The target here is a DUF6074 family protein from Rhizobium, possibly one domain of it. No measured affinity supports anything below: the structures and the rankings are all computed, and whether any of these designs really binds is unknown.

Target sequence: MSTGKHTTIPHLSWPAPECRIIAFPMVKRVRKIRETAVKWLEKPTERSADHYERQVTEAMETGLKKLGLPDSEVGEQIAAFWSAVDREARRLMDAQQWQG

The starting design is a 77-residue minibinder built from three helices.

Starting design: SDGMTDEEKLAKLMERMEAQKEYGLEVLDDNDVSEERKEEFKKEFEEMEEYVRENVPEVDPQELTASFFSLLAEFLQ

Predicted complex (target, then binder):
Amino acid sequence: MSTGKHTTIPHLSWPAPECRIIAFPMVKRVRKIRETAVKWLEKPTERSADHYERQVTEAMETGLKKLGLPDSEVGEQIAAFWSAVDREARRLMDAQQWQG
Amino acid sequence: SDGMTDEEKLAKLMERMEAQKEYGLEVLDDNDVSEERKEEFKKEFEEMEEYVRENVPEVDPQELTASFFSLLAEFLQ
Repeated sequence: MSTGKHTTIPHLSWPAPECRIIAFPMVKRVRKIRETAVKWLEKPTERSADHYERQVTEAMETGLKKLGLPDSEVGEQIAAFWSAVDREARRLMDAQQWQG
Repeated sequence: SDGMTDEEKLAKLMERMEAQKEYGLEVLDDNDVSEERKEEFKKEFEEMEEYVRENVPEVDPQELTASFFSLLAEFLQ
């Protein structure tokens, strides 16, 4: 079993990931969150906003599964994303004159 | 053990890593990360790809995905 010597594996020398590593996609998607909140607020009806939400959710689900996330983690990430979007949308409405 | 050759495993891992690279660059763009830092991310990610190609039987796909998110988190600090 002669494997490569002196091979330093960058990801193995990082802090060991625990079950929490998957929990923070929203910290990573700051612009996506803001852009989604803006587009969501711009929808003229509740029905079109619901459709947009479904469309974004479906695309995100597909993309996250491609990364190798298990289905339970995908669901948690999507829920956290929409929580962040909702928080941003409320901030935008409070800070600006939103004319729908 | 059950039915996947090293070649088949490598193909699946590289497909996943391509998606991971694409996703990571999108996240860095979302956060207005400089082009210099994006190039550093690509370099680190390439080292992960090289490790995977050289060590396919030993790669745990779940640990690979966790390592990707750890790497990405370092570039968002």

In its modelled pose, the binder lies against a target surface that is partly greasy and partly positively charged. Helix 1 does much of the work. The binder's Gln20 uses its side chain to hydrogen-bond the backbone of the target's Leu67, and the binder's Tyr23 rests on the target's Arg29 and Leu67. Near the end of that helix, the binder's Asp30 forms a salt bridge with the target's Arg29, and Asp32, in the loop that follows, forms one with the target's Arg31. Helix 2 contributes Tyr51, which touches the target's Ile9. On helix 3, the binder's Thr65 side chain hydrogen-bonds the backbone of the target's Leu67, Ser67 meets the target's Trp14, and Phe69 sits against the target's Ile21 and Leu69.

Each question below changes the current lead, which at first is the starting design. Try to answer before reading on.

What happens when Arg16Lys, on helix 1, is combined with Phe69Leu, on helix 3?

Prediction: The Arg16Lys and Phe69Leu variant ranks far worse, so the starting design remains the current lead. Arg16 had been resting on the target's Leu67 and Gly68, and Phe69 on the target's Ile21 and Leu69. For the variant, no docked arrangement can be trusted. One possible reason is that leucine offers less greasy surface than phenylalanine, but the two mutations came together and cannot be separated.

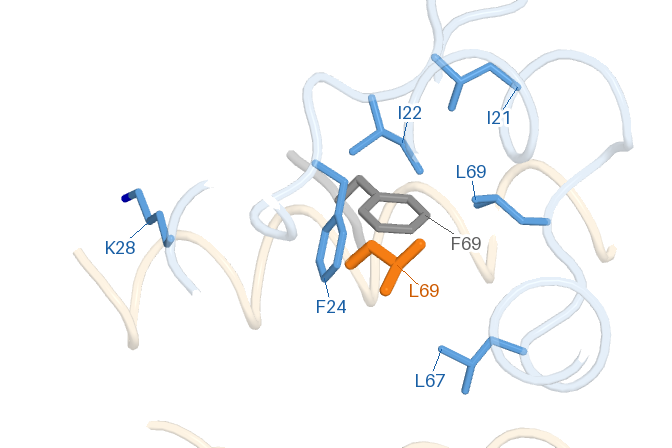
Phe69Leu in close-up, with the old side chain gray, the new one orange, and the target's Ile21, Ile22, Phe24, Lys28, Leu67 and Leu69 blue. These views use one predicted model apiece and draw its polar contacts as dashes; the text goes by what most predictions agree on, which may be fewer bonds.

What do Glu44Gly, on helix 2, and Gln62Glu, on helix 3, do to the starting design?

Prediction: With Glu44Gly and Gln62Glu, the variant is expected to be a stronger binder and becomes the current lead. Neither original side chain had a steady contact with the target. Gly44 now just grazes the target's Ile9, Glu62 still touches nothing, and the binder's Phe69 gains the target's Leu67. These small shifts do not really explain the improvement.

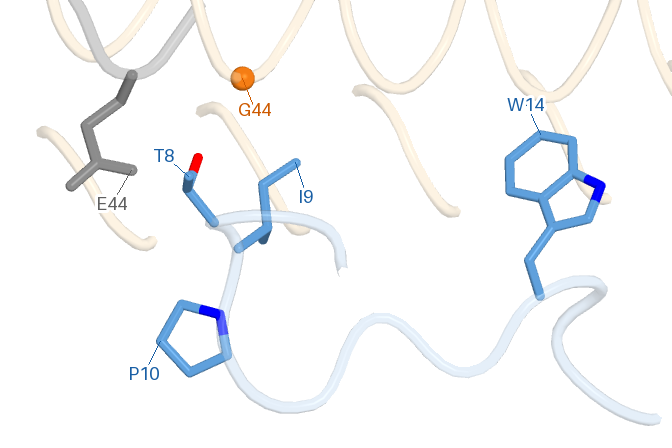
Glu44Gly in close-up, with the target's Thr8, Ile9, Pro10 and Trp14.

Tyr23 sits midway along helix 1, against the target's Leu64 and Leu67 in the current lead. What does Tyr23Phe do on its own?

Prediction: Tyr23Phe ranks better, and the variant takes over as the current lead. The pose shifts, and Phe23 now touches the target's Pro25, Met26 and Arg29 as well as Leu64 and Leu67. The mutation removes only a polar hydroxyl, so a likely reason is that a purely greasy ring suits this mostly nonpolar patch better.

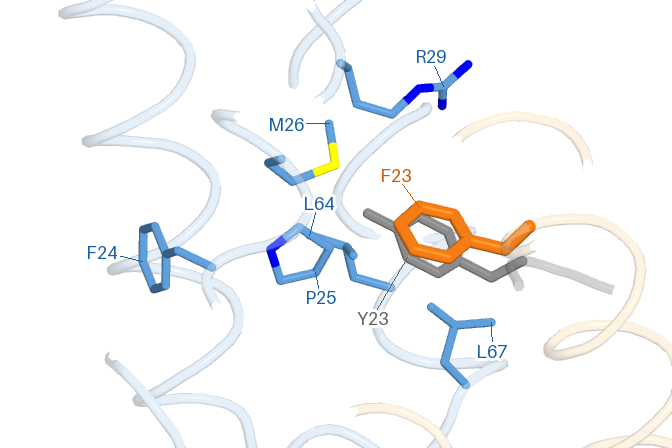
Tyr23Phe in close-up, with the target's Phe24, Pro25, Met26, Arg29, Leu64 and Leu67.

Now four mutations at once: Arg16Phe and Val27Ile on helix 1, Met48Leu on helix 2 and Glu63Thr on helix 3. Does the variant gain or lose?

Prediction: Together, Arg16Phe, Val27Ile, Met48Leu and Glu63Thr are expected to make a much weaker binder, and the current lead stays. Before the change, Arg16 lay on the target's Leu67 and Gly68 and Val27 on the target's Arg29, while Met48 and Glu63 had no steady contact. Afterwards the predicted docking is too uncertain to read. Losing the positive charge at position 16 may matter, though nothing here isolates it.

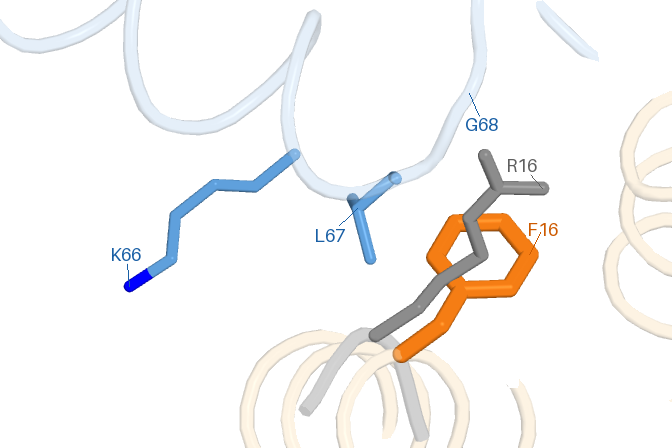
Arg16Phe in close-up, with the target's Lys66, Leu67 and Gly68.

Glu63, on helix 3, has no steady partner on the target. What if it becomes a large aromatic, Glu63Trp?

Prediction: Glu63Trp ranks about level with the current lead, which is kept. Trp63 reaches the target's Trp14 and Pro15, and the binder's Met48 also picks up Trp14. Aromatic and greasy groups commonly pair well, yet the added contact brings no predicted gain. Perhaps it is offset by the loss of a charged, water-friendly side chain.

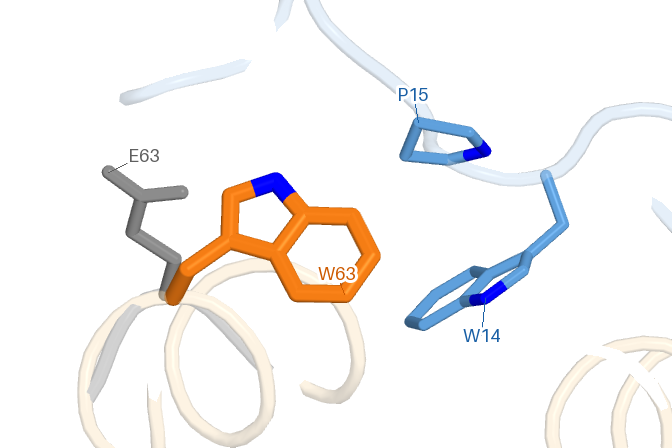
Glu63Trp in close-up, the old binder laid onto the new pose, with the target's Trp14 and Pro15.

What follows from Gln20Leu, Phe23Ile and Asp30Tyr on helix 1, joined by Thr65Asn on helix 3?

Prediction: The variant carrying Gln20Leu, Phe23Ile, Asp30Tyr and Thr65Asn ranks far worse, and the lead does not change. All four positions had been in use: Gln20 and Thr65 hydrogen-bonded the backbone of the target's Leu67, Phe23 covered the target's Pro25 and Met26, and Asp30 held a salt bridge with the target's Arg29. No reliable pose remains. Leucine cannot replace glutamine's side-chain hydrogen bond, nor tyrosine aspartate's charge, which probably contributes, but the blame cannot be divided.

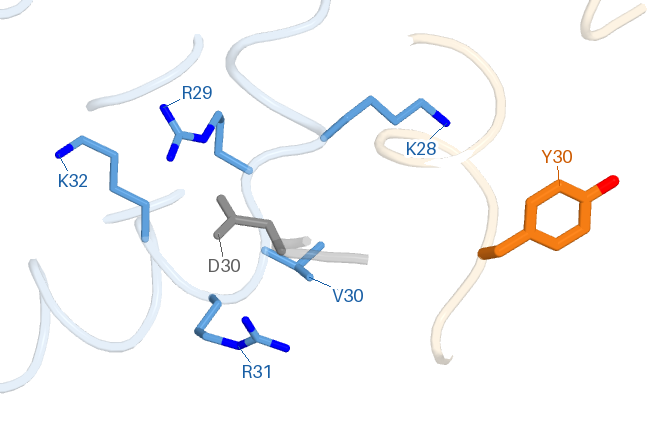
Asp30Tyr in close-up, the variant laid onto the earlier design's pose, with the target's Lys28, Arg29, Val30, Arg31 and Lys32.

Val27, on helix 1, lies against the target's Arg29. How does Val27Thr compare?

Prediction: Val27Thr makes essentially no difference to the ranking, and the current lead is retained. Thr27 keeps the target's Arg29 and adds Lys28, while the binder's Met48 gains the target's Trp14. Threonine is close to valine in size, which may be why this spot accepts a little polarity.

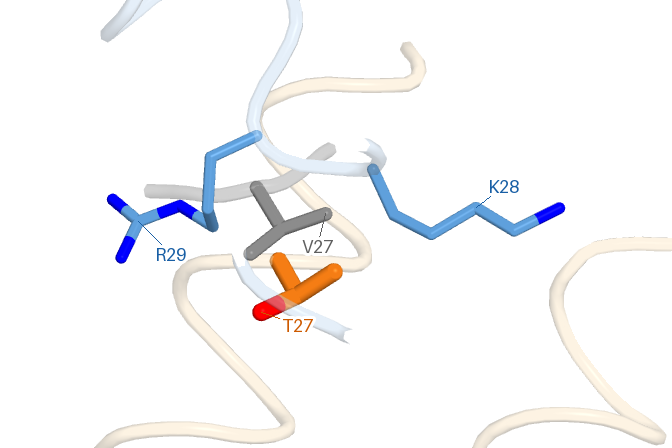
Val27Thr in close-up, with the target's Lys28 and Arg29.

Next come Asp2Ser in the leading loop, Arg16Lys on helix 1, and Ala66Ser and Phe69Leu on helix 3. What do the four do together?

Prediction: Asp2Ser, Arg16Lys, Ala66Ser and Phe69Leu together rank better, and this variant becomes the current lead. Lys16 keeps Arg16's contacts with the target's Leu67 and Gly68, while positions 2 and 66 touch nothing before or after. The pose shifts. Phe69 had met the target's Pro25, Leu67 and Leu69; Leu69 instead meets the target's Trp14, Phe24 and Pro25, and the binder's Leu72, Ala73 and Leu76 all reach Phe24. A smaller side chain at 69 may let helix 3 settle on that aromatic ring. Arg16Lys and Phe69Leu fared badly as a pair in the starting design, so their effect seems to depend on the surrounding sequence.

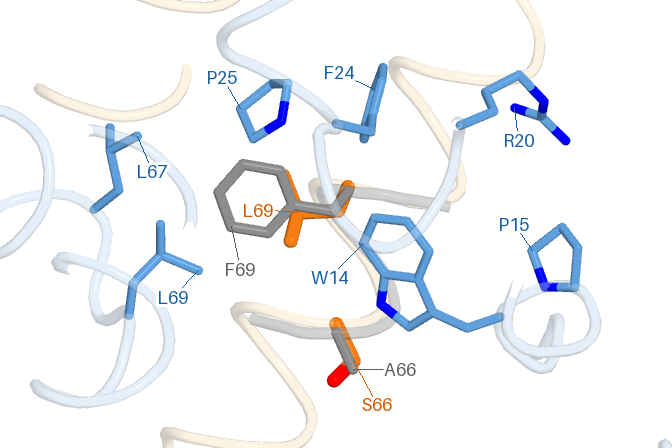
Phe69Leu and Ala66Ser in close-up, with the target's Trp14, Pro15, Arg20, Phe24, Pro25, Leu67 and Leu69.

Glu26, on helix 1, forms a salt bridge with the target's Arg29, while Ser70, on helix 3, has no steady contact. What do Glu26Ile and Ser70Leu do?

Prediction: Glu26Ile with Ser70Leu is expected to be a much weaker binder, so the lead stands. Ile26 still touches the target's Arg29 but has no charge to pair with it. Leu70 finds the target's Pro15, Val27 adds Lys28, and the pose shifts. The lost charge pairing is a plausible cause, though Ser70Leu could share it.

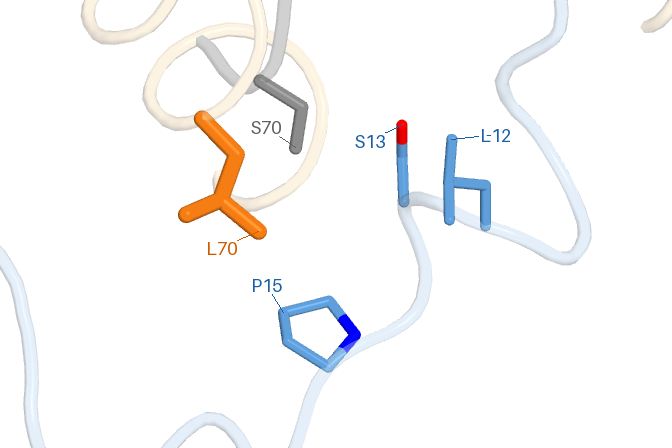
Ser70Leu in close-up, with the target's Leu12, Ser13 and Pro15.

What if Phe23Ser on helix 1 is joined by Leu69Tyr, Leu71Asp and Glu74Asn on helix 3?

Prediction: Phe23Ser, Leu69Tyr, Leu71Asp and Glu74Asn give a variant that ranks far worse, and the current lead holds. Phe23 had covered the target's Pro25, Met26, Arg29 and Leu67, and Leu69 the target's Trp14, Phe24 and Pro25; positions 71 and 74 had no steady contact. The new docking cannot be placed with confidence. Small, polar serine is a poor substitute for a greasy ring, which is one likely factor among four mutations.

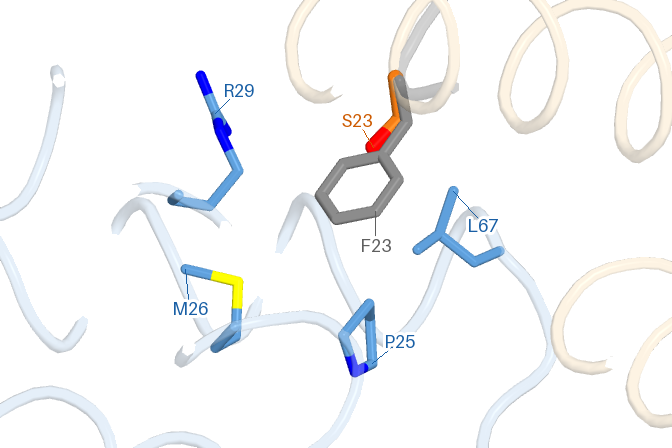
Phe23Ser in close-up, the variant laid onto the earlier design's pose, with the target's Pro25, Met26, Arg29 and Leu67.

How does the lead respond to Phe23Tyr on helix 1, Glu47Ser on helix 2, and Leu69Phe and Glu74Gln on helix 3?

Prediction: Combining Phe23Tyr, Glu47Ser, Leu69Phe and Glu74Gln ranks far worse, and the lead is unchanged. Tyr23 keeps the target's Met26 and Leu67 but loses Pro25 and Arg29. Phe69 trades the target's Trp14 and Pro25 for Ala23, Leu67 and Leu69, keeping Phe24. As the pose shifts, the binder's Asp29 loses its salt bridge with the target's Arg31. That lost charge pairing may hurt, but no single mutation can be held responsible.

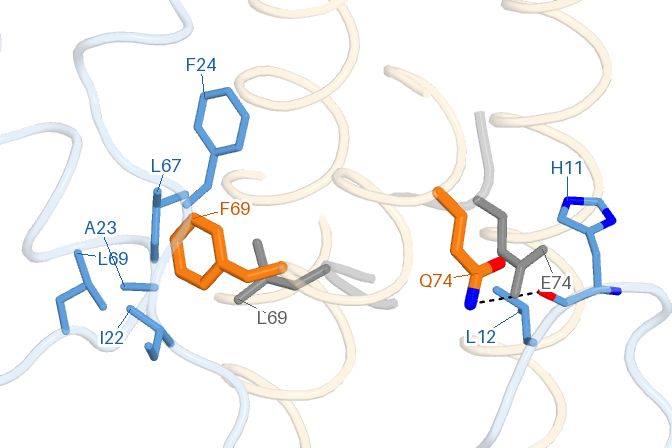
Leu69Phe and Glu74Gln in close-up, with the target's His11, Leu12, Ile22, Ala23, Phe24, Leu67 and Leu69.

Consider Glu26Asp on helix 1 with Thr65Leu, Ser66Tyr and Leu69Tyr on helix 3. Where does this variant land?

Prediction: With Glu26Asp, Thr65Leu, Ser66Tyr and Leu69Tyr, the ranking hardly moves, and the current lead stays. Asp26 only brushes the target's Arg29, Leu65 gives up the hydrogen bond to Leu67's backbone, and Tyr69 keeps only Phe24. Against that, Leu65 meets the target's Leu69, Tyr66 grazes Leu12, Pro17 and Glu73, and the binder's Met48 and Leu71 reach His11. New greasy contacts may be making up for lost polar ones.

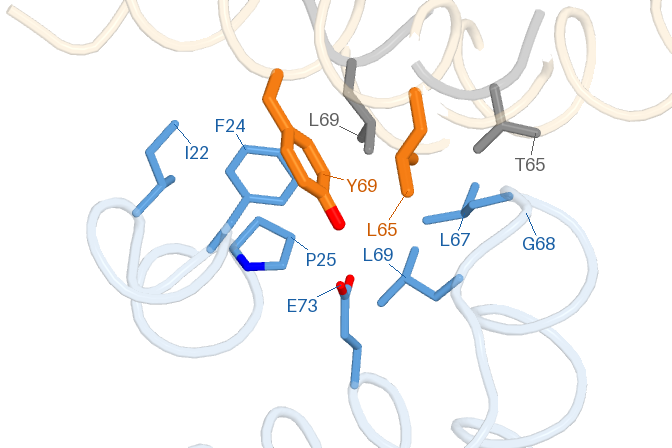
Leu69Tyr and Thr65Leu in close-up, with the target's Ile22, Phe24, Pro25, Leu67, Gly68, Leu69 and Glu73.

What comes of Glu26Arg on helix 1 with Ser67Thr, Leu69Ile and Leu76Ile on helix 3?

Prediction: Glu26Arg, Ser67Thr, Leu69Ile and Leu76Ile together are expected to bind much more weakly, and the lead remains. Glu26 had paired with the target's Arg29, Leu69 had met Trp14, Phe24 and Pro25, and Leu76 had met Phe24 and Lys28. No dependable pose emerges. Arginine at 26 would put like charges near each other, a probable but unisolated problem.

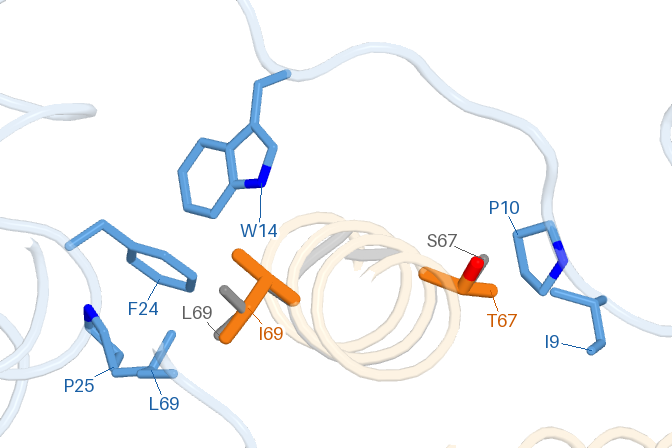
Leu69Ile and Ser67Thr in close-up, the variant laid onto the earlier design's pose, with the target's Ile9, Pro10, Trp14, Phe24, Pro25 and Leu69.

What if only helix 3 changes, through Thr65Val and Leu69Phe?

Prediction: Thr65Val plus Leu69Phe ranks far worse, leaving the lead in place. Val65 still touches the target's Gly68 and adds Leu69, but it cannot make threonine's side-chain hydrogen bond to Leu67's backbone. Phe69 keeps Pro25 but loses Trp14 and Phe24. The pose shifts, and the binder's Asp29 no longer pairs with the target's Arg31. The missing hydrogen bond may contribute; the larger ring may too.

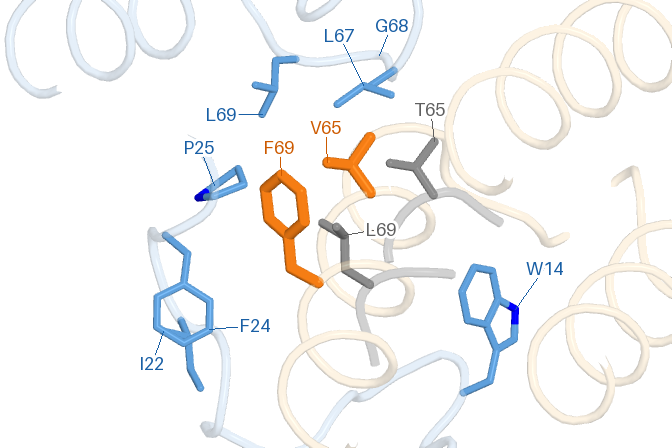
Leu69Phe and Thr65Val in close-up, with the target's Trp14, Ile22, Phe24, Pro25, Leu67, Gly68 and Leu69.

Phe23 on helix 1 covers the target's Pro25, Met26, Arg29 and Leu67. What does Phe23Tyr do alone?

Prediction: Phe23Tyr by itself ranks far worse, and the lead survives. Tyr23 holds the target's Pro25, Met26 and Leu67 and gains Phe24, but loses Arg29. The pose shifts, and the binder's Ala73 leaves Phe24. The mutation adds just one hydroxyl, so its polarity in a largely greasy patch is the likeliest cause.

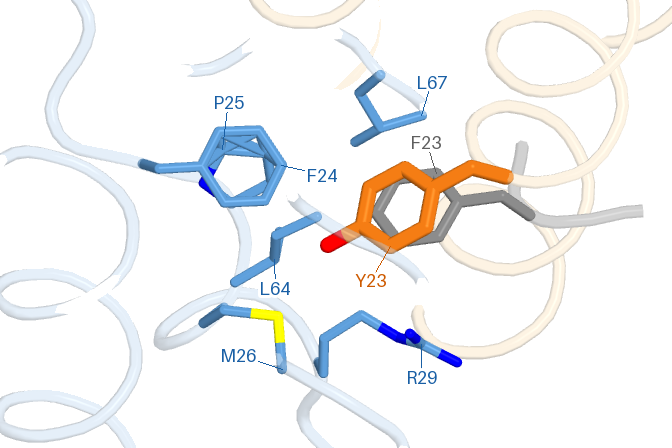
Phe23Tyr in close-up, with the target's Phe24, Pro25, Met26, Arg29, Leu64 and Leu67.

Finally, what do Asp29Glu on helix 1 and Leu69Ala, Ala73Glu and Glu74Ala on helix 3 do?

Prediction: The variant with Asp29Glu, Leu69Ala, Ala73Glu and Glu74Ala ranks far worse, and the lead is not replaced. Glu29 preserves both the salt bridge and the backbone hydrogen bond to the target's Arg31, and Glu73 even gains a salt bridge with Lys28. But Ala69 keeps only Phe24, losing Trp14 and Pro25, and the binder's Leu76 also leaves Phe24. Reduced greasy contact is a reasonable explanation, though the mutations are not separated.

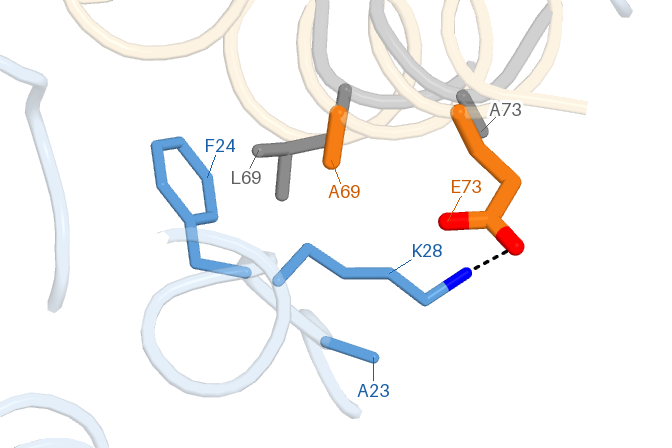
Leu69Ala and Ala73Glu in close-up, the old binder laid onto the new pose, with the target's Ala23, Phe24 and Lys28.

The best design overall is therefore the one formed by Asp2Ser, Arg16Lys, Ala66Ser and Phe69Leu on top of Glu44Gly, Gln62Glu and Tyr23Phe. It is expected to be a far stronger binder than the starting design.

Final design: SSGMTDEEKLAKLMEKMEAQKEFGLEVLDDNDVSEERKEEFKKGFEEMEEYVRENVPEVDPEELTSSFLSLLAEFLQ

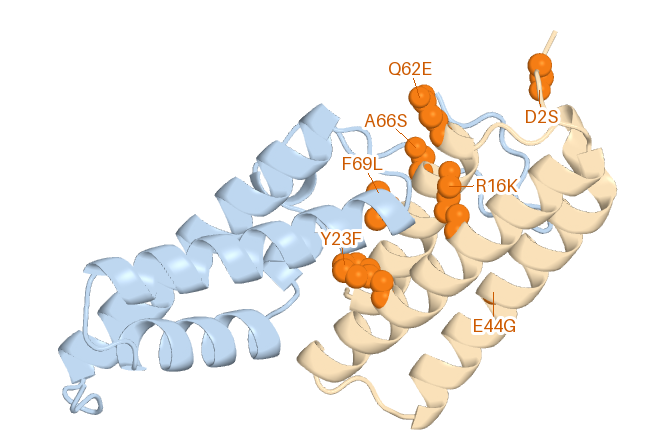
The whole final complex, with the target pale blue, the binder pale orange, and the side chains that differ from the start shown as orange spheres.

What does this target want from a binder? The predictions favor a greasy ring without a hydroxyl at position 23, facing the target's Pro25, Met26 and Leu67. This is the clearest lesson, since tyrosine and phenylalanine were exchanged alone in both directions. Serine and isoleucine there appeared only in failing groups.

Position 69 favors leucine, against the target's Trp14, Phe24 and Pro25, with Leu72, Ala73 and Leu76 beside it on Phe24. Alanine, isoleucine and a return to phenylalanine all came in losing groups, while tyrosine lost in one group and held level in another.

Acids suit the target's arginines: Glu26 and Asp30 face Arg29, and Asp29 and Asp32 face Arg31. Isoleucine or arginine at 26 and tyrosine at 30 are best avoided, though each was tested only in company. Gln20 and Thr65 offer side-chain hydrogen bonds to Leu67's backbone; these look useful but not proven essential, since one variant without Thr65's held level. Position 16 accepts lysine or arginine, and position 27 tolerates valine or threonine. Extra contact alone, as with tryptophan at 63, is not a predicted gain.